# Side-chain swaps in a minibinder against a RelE toxin

The site on this addiction module toxin RelE, from unclassified Elusimicrobiota, poses a problem of mixed chemistry. Its helices display nonpolar side chains among acidic and basic ones, beside a largely nonpolar C-terminal tail. A binder has to cover the greasy surface without burying charges that lack partners.

Target sequence: MLFMELEGKSYKLGLDNTSYGLYNIGGGMLANIWVFIDERGHSPVLEFLESLAAKEMAKASAYIGELKRQGHNLRRPLADYIGHGIYELRPGANRVFYFFFMGNTAILLHAIRKKTDKLPQRDMELCVKRKRQAEESGKHRNVFPGGLL

Starting binder, 83 residues: MFSAKEIQEIAELFLYIYARRLIKEKGISKDTNLKEVFKDNPKEVKELKKALKIALKELGEEFGETTEAFIKLFEKTFFEVLE

All structures and outcomes here are computed from models of the interface, and none is measured. Each mutant is built on, and compared with, the best design so far, called the template. Swaps always refer to binder residues.

## The target's central helix and its flanks

When E58S is modeled, the complex is about as stable as before. Binder E58, on helix 3, only grazes target K55 and K59, and serine keeps a faint contact with K55. The acid appears to contribute little in this pose, and the template stands.

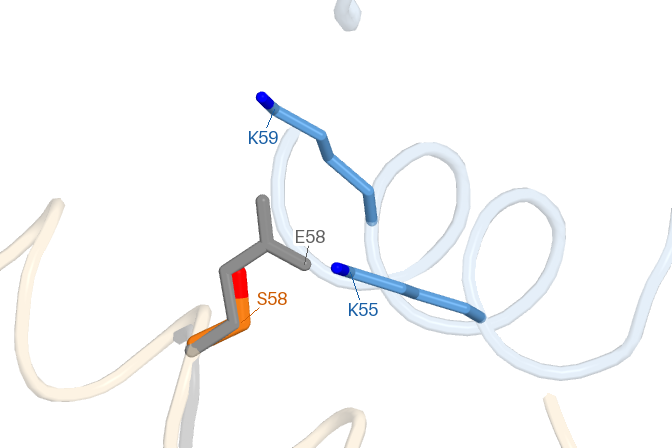
E58S near target K55 and K59, with the old side chain in gray, the new one in orange and target residues in blue. In every panel, a dashed line is a polar contact in that particular model; a bond that most other predictions lack is treated as absent in the text.

L13Q is predicted to make the binder less sticky toward the target. The leucine, on helix 1, lies against target S61, I64 and F144. In a shifted pose, glutamine instead meets target L148 and L149 and hydrogen-bonds to the L148 backbone. That bond probably does not repay the lost nonpolar fit, and L13 stays.

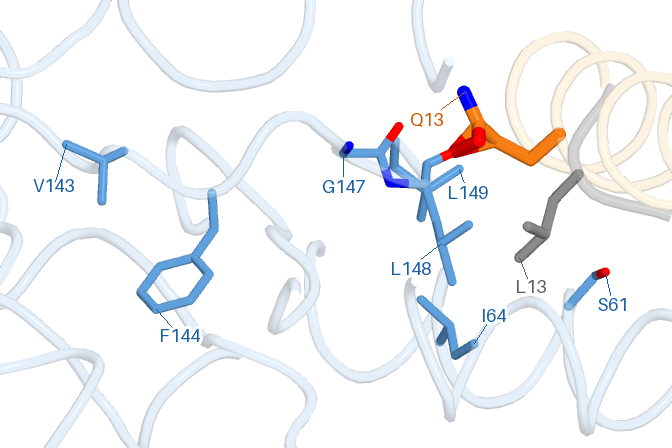
L13Q among target S61, I64, F144, L148 and L149.

Together, I17Y and R20K may render the binder far less potent in the predictions. In the template, I17 rests on target L49, E50 and M57, while R20 leans on target L46 and forms a salt bridge with E50. The mutant cannot be placed reliably, so its contacts are unknown and neither swap can be blamed alone. Both are dropped.

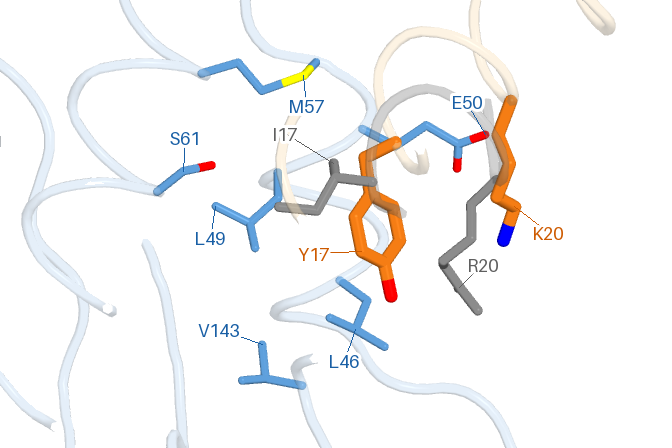
I17Y and R20K beside target L46, L49, E50 and M57.

In predicted binding, the V81A mutant is improved. Neither valine nor alanine at this helix 4 position touches the target consistently. The binder repositions, and its L13 loses contact with target F144, which does not explain the gain. This mutant becomes the template.

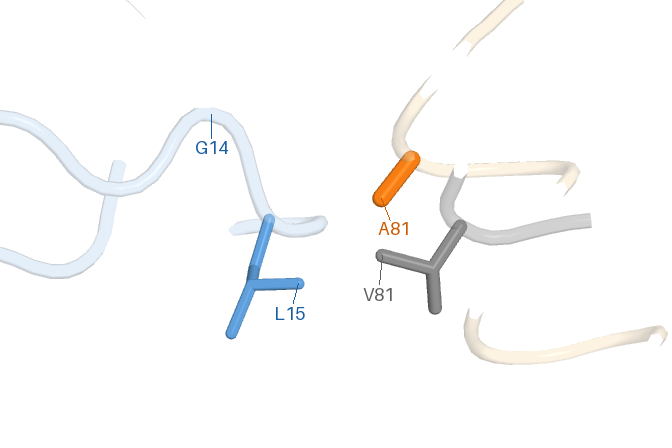
V81A with target G14 and L15, the old binder overlaid on the new pose.

## The target's tail and the facing binder helices

After Y16F and I23F, the modeled interface is plausibly as stable as before. Binder Y16 contacts target M4, L13 and F144, whereas phenylalanine, in an altered pose, meets target L46 and P145. Position 23 gives up its contact with target L6. The ring seems to exchange one set of nonpolar neighbors for another, and the template is unchanged.

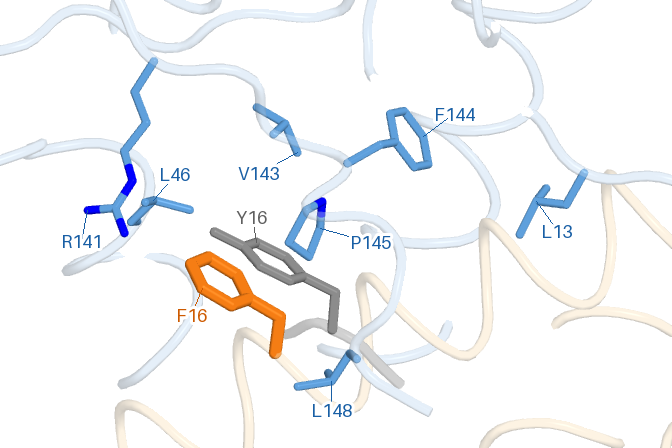
Y16F near target L13, L46, F144 and P145.

When L13N is modeled, the complex is destabilized. Leucine here touches target S61, I64, L148 and L149. Asparagine contacts S61 and F144 and hydrogen-bonds to the S61 backbone, and the binder moves, picking up contacts through F14, Y16 and I17. As with glutamine, an amide seems a poor substitute for hydrocarbon beside target I64, so leucine is retained.

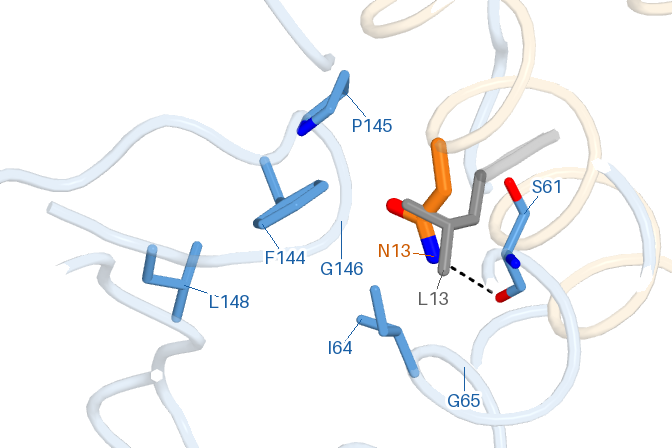
L13N among target S61, I64, F144 and L148.

A55L leaves the binder no more or less sticky in the model. The alanine sits against target K55; leucine meets target A58 in a changed pose, while binder I54 reaches target A54 and K55. The extra bulk is apparently accommodated without benefit and is not adopted.

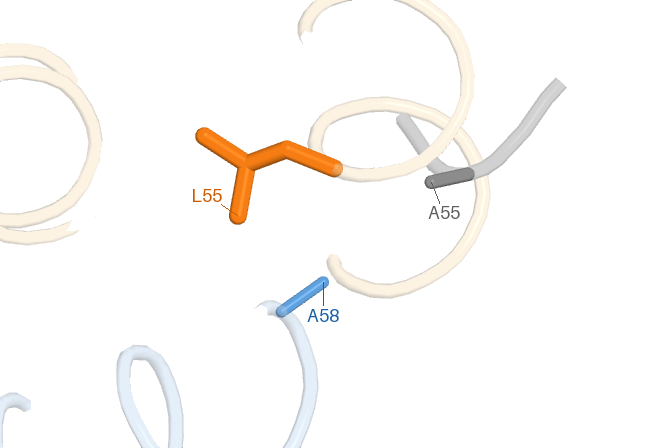
A55L beside target A58, the old binder overlaid on the new pose.

A81R may leave the binder about equally potent, by prediction. Arginine, like alanine, has no lasting contact with the target, although binder Y16 gains one with target L46. Since a long, charged residue does as well as alanine, small size alone is unlikely to explain the V81A result. The template keeps A81.

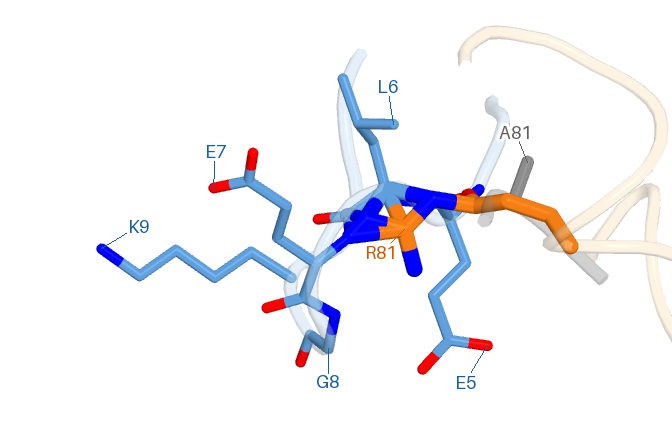
A81R near target E5, L6 and E7, the old binder overlaid on the new pose.

In predicted binding, the mutant combining I17Y, R21H and N33W is severely impaired. With the binder displaced, tyrosine keeps I17's contacts with target E50 and M57 but trades L49 for L46, which binder R20 releases. R21 hydrogen-bonds to the backbone of target E50 and L52, whereas histidine merely brushes E50. Position 33 stays off the interface. Lost hydrogen bonds and an oversized ring are both plausible causes, and none of the swaps is kept.

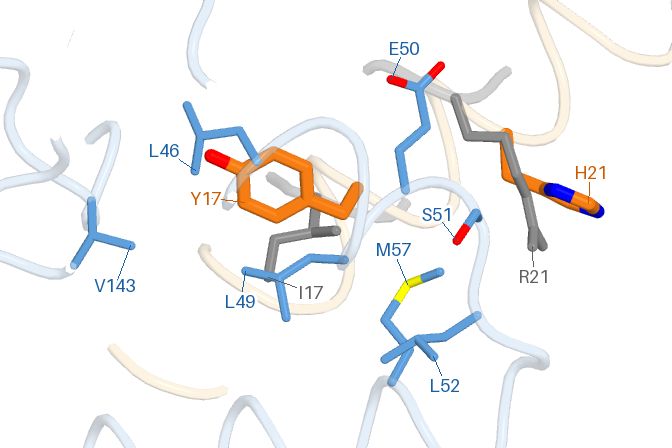
I17Y and R21H beside target L46, L49, E50, L52 and M57.

## Around target K59, E66 and R69

After F63R, the modeled interface is plausibly more stable. The phenylalanine, on helix 3, lies against target Y63, E66 and L78. In an adjusted pose, arginine forms a salt bridge with E66, though it also approaches the like charge of target R69. Pairing the acid appears to outweigh that repulsion and the lost aromatic contacts. R63 enters the template.

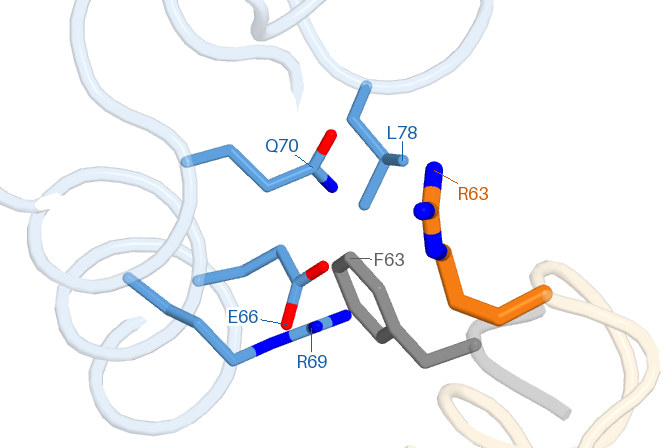
F63R near target E66, R69 and L78, the old binder overlaid on the new pose.

When R21K, D31K and E62M are modeled together, the complex is stabilized. Lysine preserves R21's hydrogen bonds to the backbone of target E50 and L52, and loop position 31 remains out of contact. Methionine replaces E62's hydrogen bond to target Y63 with a nonpolar contact to target L78. The binder also resettles, bringing its L56 onto target A62. Added nonpolar burial may help, but no swap is tested alone; all three carry forward.

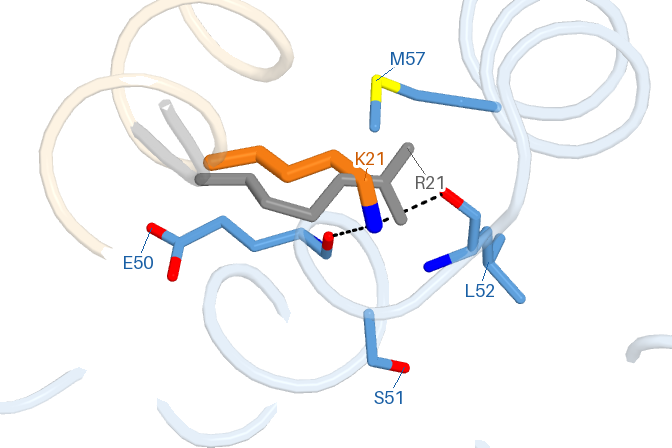
R21K beside target E50, S51, L52 and M57.

A55G is expected to make the binder less sticky. Alanine now rests on target A58 and K59, while glycine only skims target A62. The pose changes, and binder L56 loses its hold on A62. Glycine removes a contact surface and tends to loosen helices, either of which could explain why it costs what leucine did not. A55 remains.

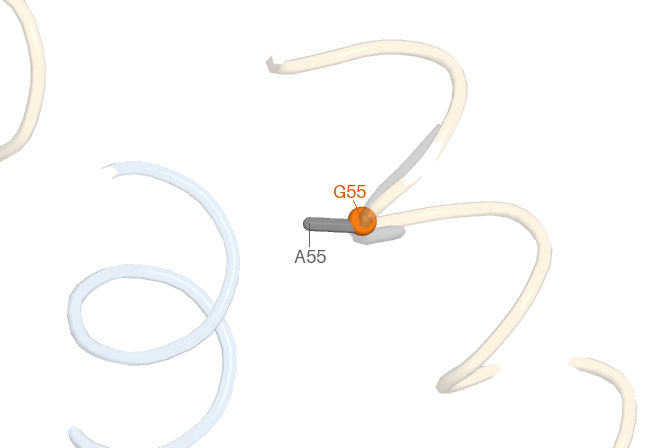
A55G, the old binder overlaid on the new pose, with no target residue close enough to draw.

F2Y with G60V may render the binder more potent, according to the model. F2, in the N-terminal loop, hardly reaches target E66 and R69; tyrosine lies against both and hydrogen-bonds to E66. Position 60 makes no persistent contact before or after. Elsewhere, binder E6 gains target M29 and binder I10 loses target S61. The hydroxyl is an attractive explanation, although valine could also steady helix 3. Both swaps join the template.

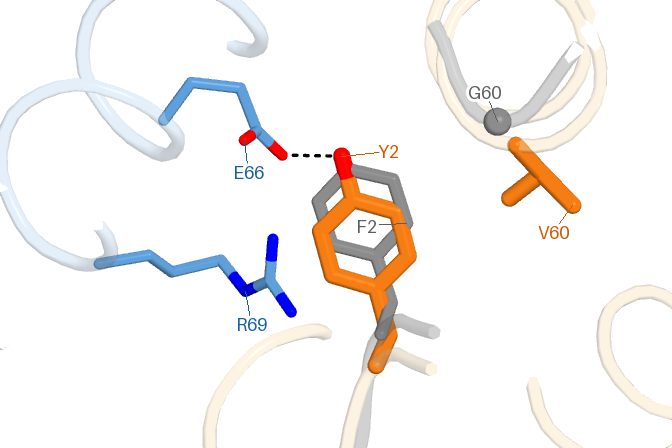
F2Y and G60V, with target E66 and R69.

In predicted binding, the E58H mutant is greatly impaired. In this template, E58 forms a salt bridge with target K59, whereas histidine just grazes target Y63. Binder Y2 also loses target R69, and binder A19 and I23 lose target L149. The acid probably matters more now than when serine replaced it in a pose lacking the bridge, though histidine's bulk may also contribute. E58 is retained.

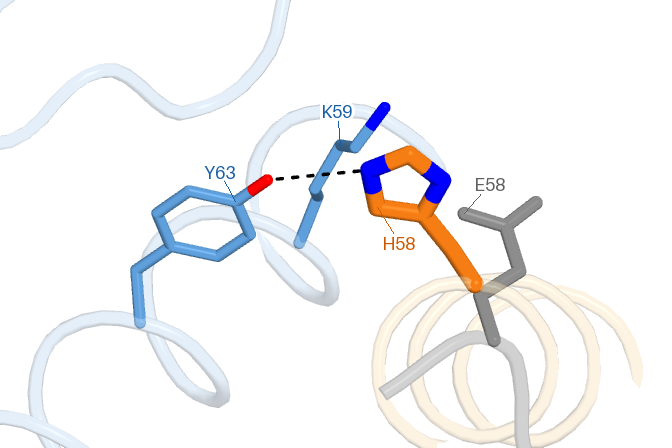
E58H near target K59 and Y63.

## Along binder helix 1 and its neighbors

After E9W, L13V and R20H, the modeled interface is plausibly no more or less stable. Tryptophan gives up E9's salt bridge with target K68 but spreads over target I33, I64, G65 and K68. Valine keeps only F144 among leucine's target partners. Histidine still touches target E50, losing R20's salt bridge and L46 contact but also its unfavorable proximity to target R141. Gains and losses may cancel, and the template stands.

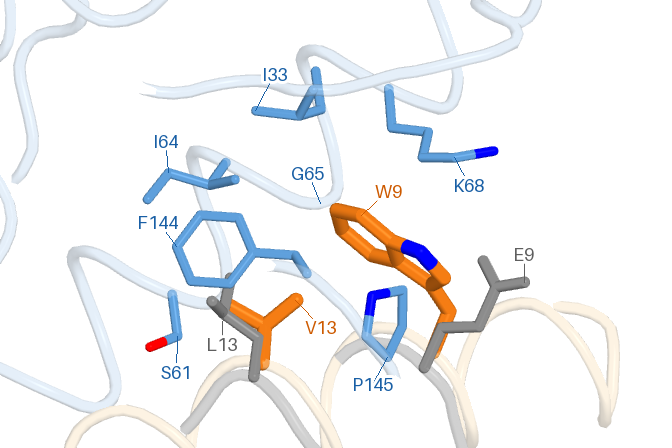
E9W and L13V among target I33, S61, I64, G65, K68 and F144.

When A19P, V37T and L59Q are modeled together, the complex is strongly destabilized. Binder A19 loses its contact with target L149, as does the more distant V37. L59 nestles against target A62, Y63, E66 and L78, of which glutamine keeps only A62. As the binder moves, its Y2–E66 hydrogen bond and E6–R69 salt bridge with the target break. Proline may distort helix 1, and glutamine may suit the nonpolar contacts poorly; the effects cannot be separated. The mutant is set aside.

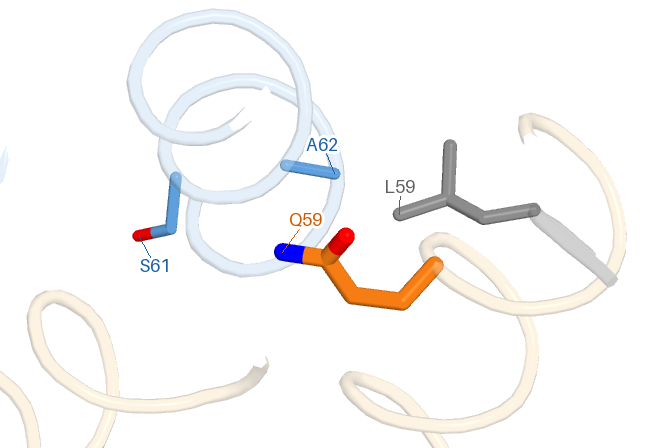
L59Q near target S61 and A62, the old binder overlaid on the new pose.

E9S with K21I leaves the binder about as sticky in the prediction. Serine loses the salt bridge with target K68 and only brushes target F144 and L149. Isoleucine stays against target E50 but cannot make lysine's hydrogen bonds to the backbone. Binder M62 gains target P77, and binder R20 moves clear of target R141, perhaps compensating. These polar links look dispensable here, but the swaps are not adopted.

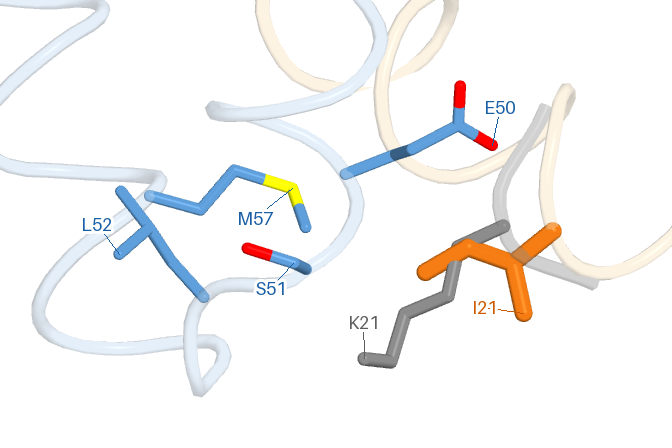
K21I beside target E50, S51, L52 and M57.

K21R with L52E may make the binder far less potent in the model. Arginine keeps the contact with target E50 and the hydrogen bond to the backbone of target L52, but not the bond to E50. Binder L52 lightly touches target A58, and glutamate has no stable contact. Binder Y2, I10 and F14 also lose contacts. Because earlier templates carried R21, suspicion falls on L52E, which might disturb the binder's own core, though this is untested. Neither swap is kept.

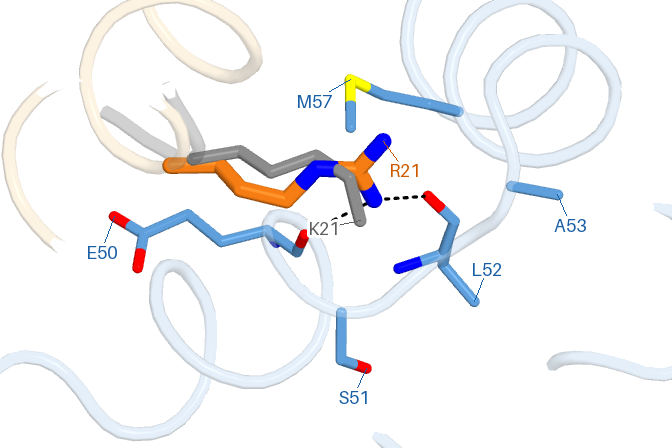
K21R beside target E50, L52, A53 and M57.

In predicted binding, the Y16S mutant is essentially unchanged. Tyrosine covers target G147, L148 and L149, while serine touches only L148. Binder R20 gains a hydrogen bond to the L148 backbone and binder L34 reaches L149, suggesting that the tail can find other partners. The template keeps Y16.

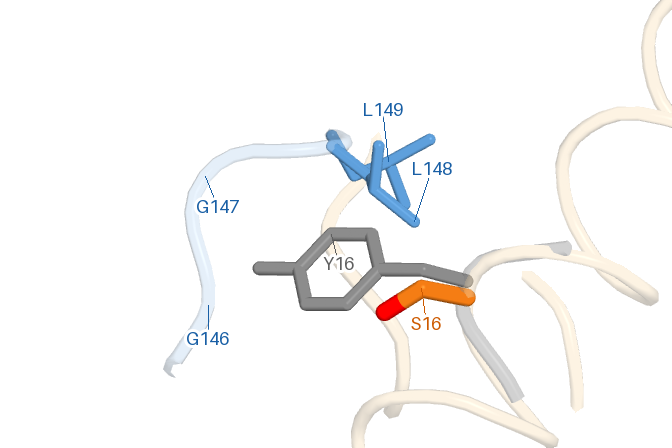
Y16S beside target G147, L148 and L149.

## What the target favors

The best design carries F2Y, R21K, D31K, G60V, E62M, F63R and V81A. It is predicted to bind far better than the starting binder, with a confidently modeled interface.

Final binder: MYSAKEIQEIAELFLYIYARKLIKEKGISKKTNLKEVFKDNPKEVKELKKALKIALKELVEMRGETTEAFIKLFEKTFFEALE

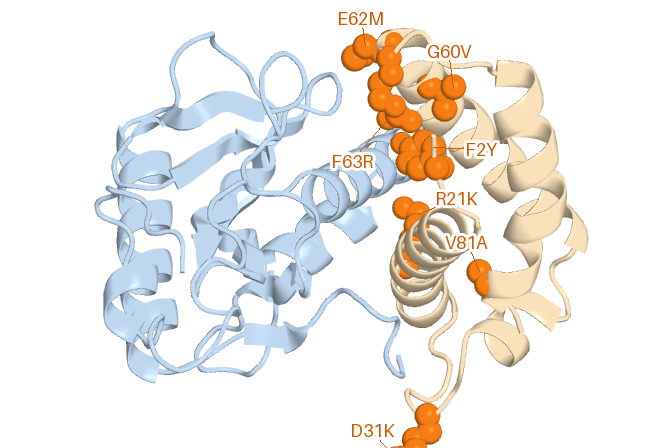
The whole final complex, with the target in pale blue, the binder in pale orange and side chains that differ from the start as orange spheres.

The predictions favor a nonpolar center: binder L13 against target I64 and F144, F14 and I17 around target M57, and L59 and M62 toward target L78. Around it they favor matched polar partners, with binder R63 and Y2 at target E66, and binder E58 at target K59. Binder R20, K21 and K24 engage target E50, although positions 20 and 21, like 9 and 16, accept some substitutions, mostly tested in combination. Position 55 takes alanine or leucine.

The models disfavor amides at binder position 13, glycine at 55 and histidine at 58. Tyrosine at 17, proline at 19, glutamate at 52 and glutamine at 59 also warrant caution, though each appears only alongside other swaps in mutants with large predicted losses.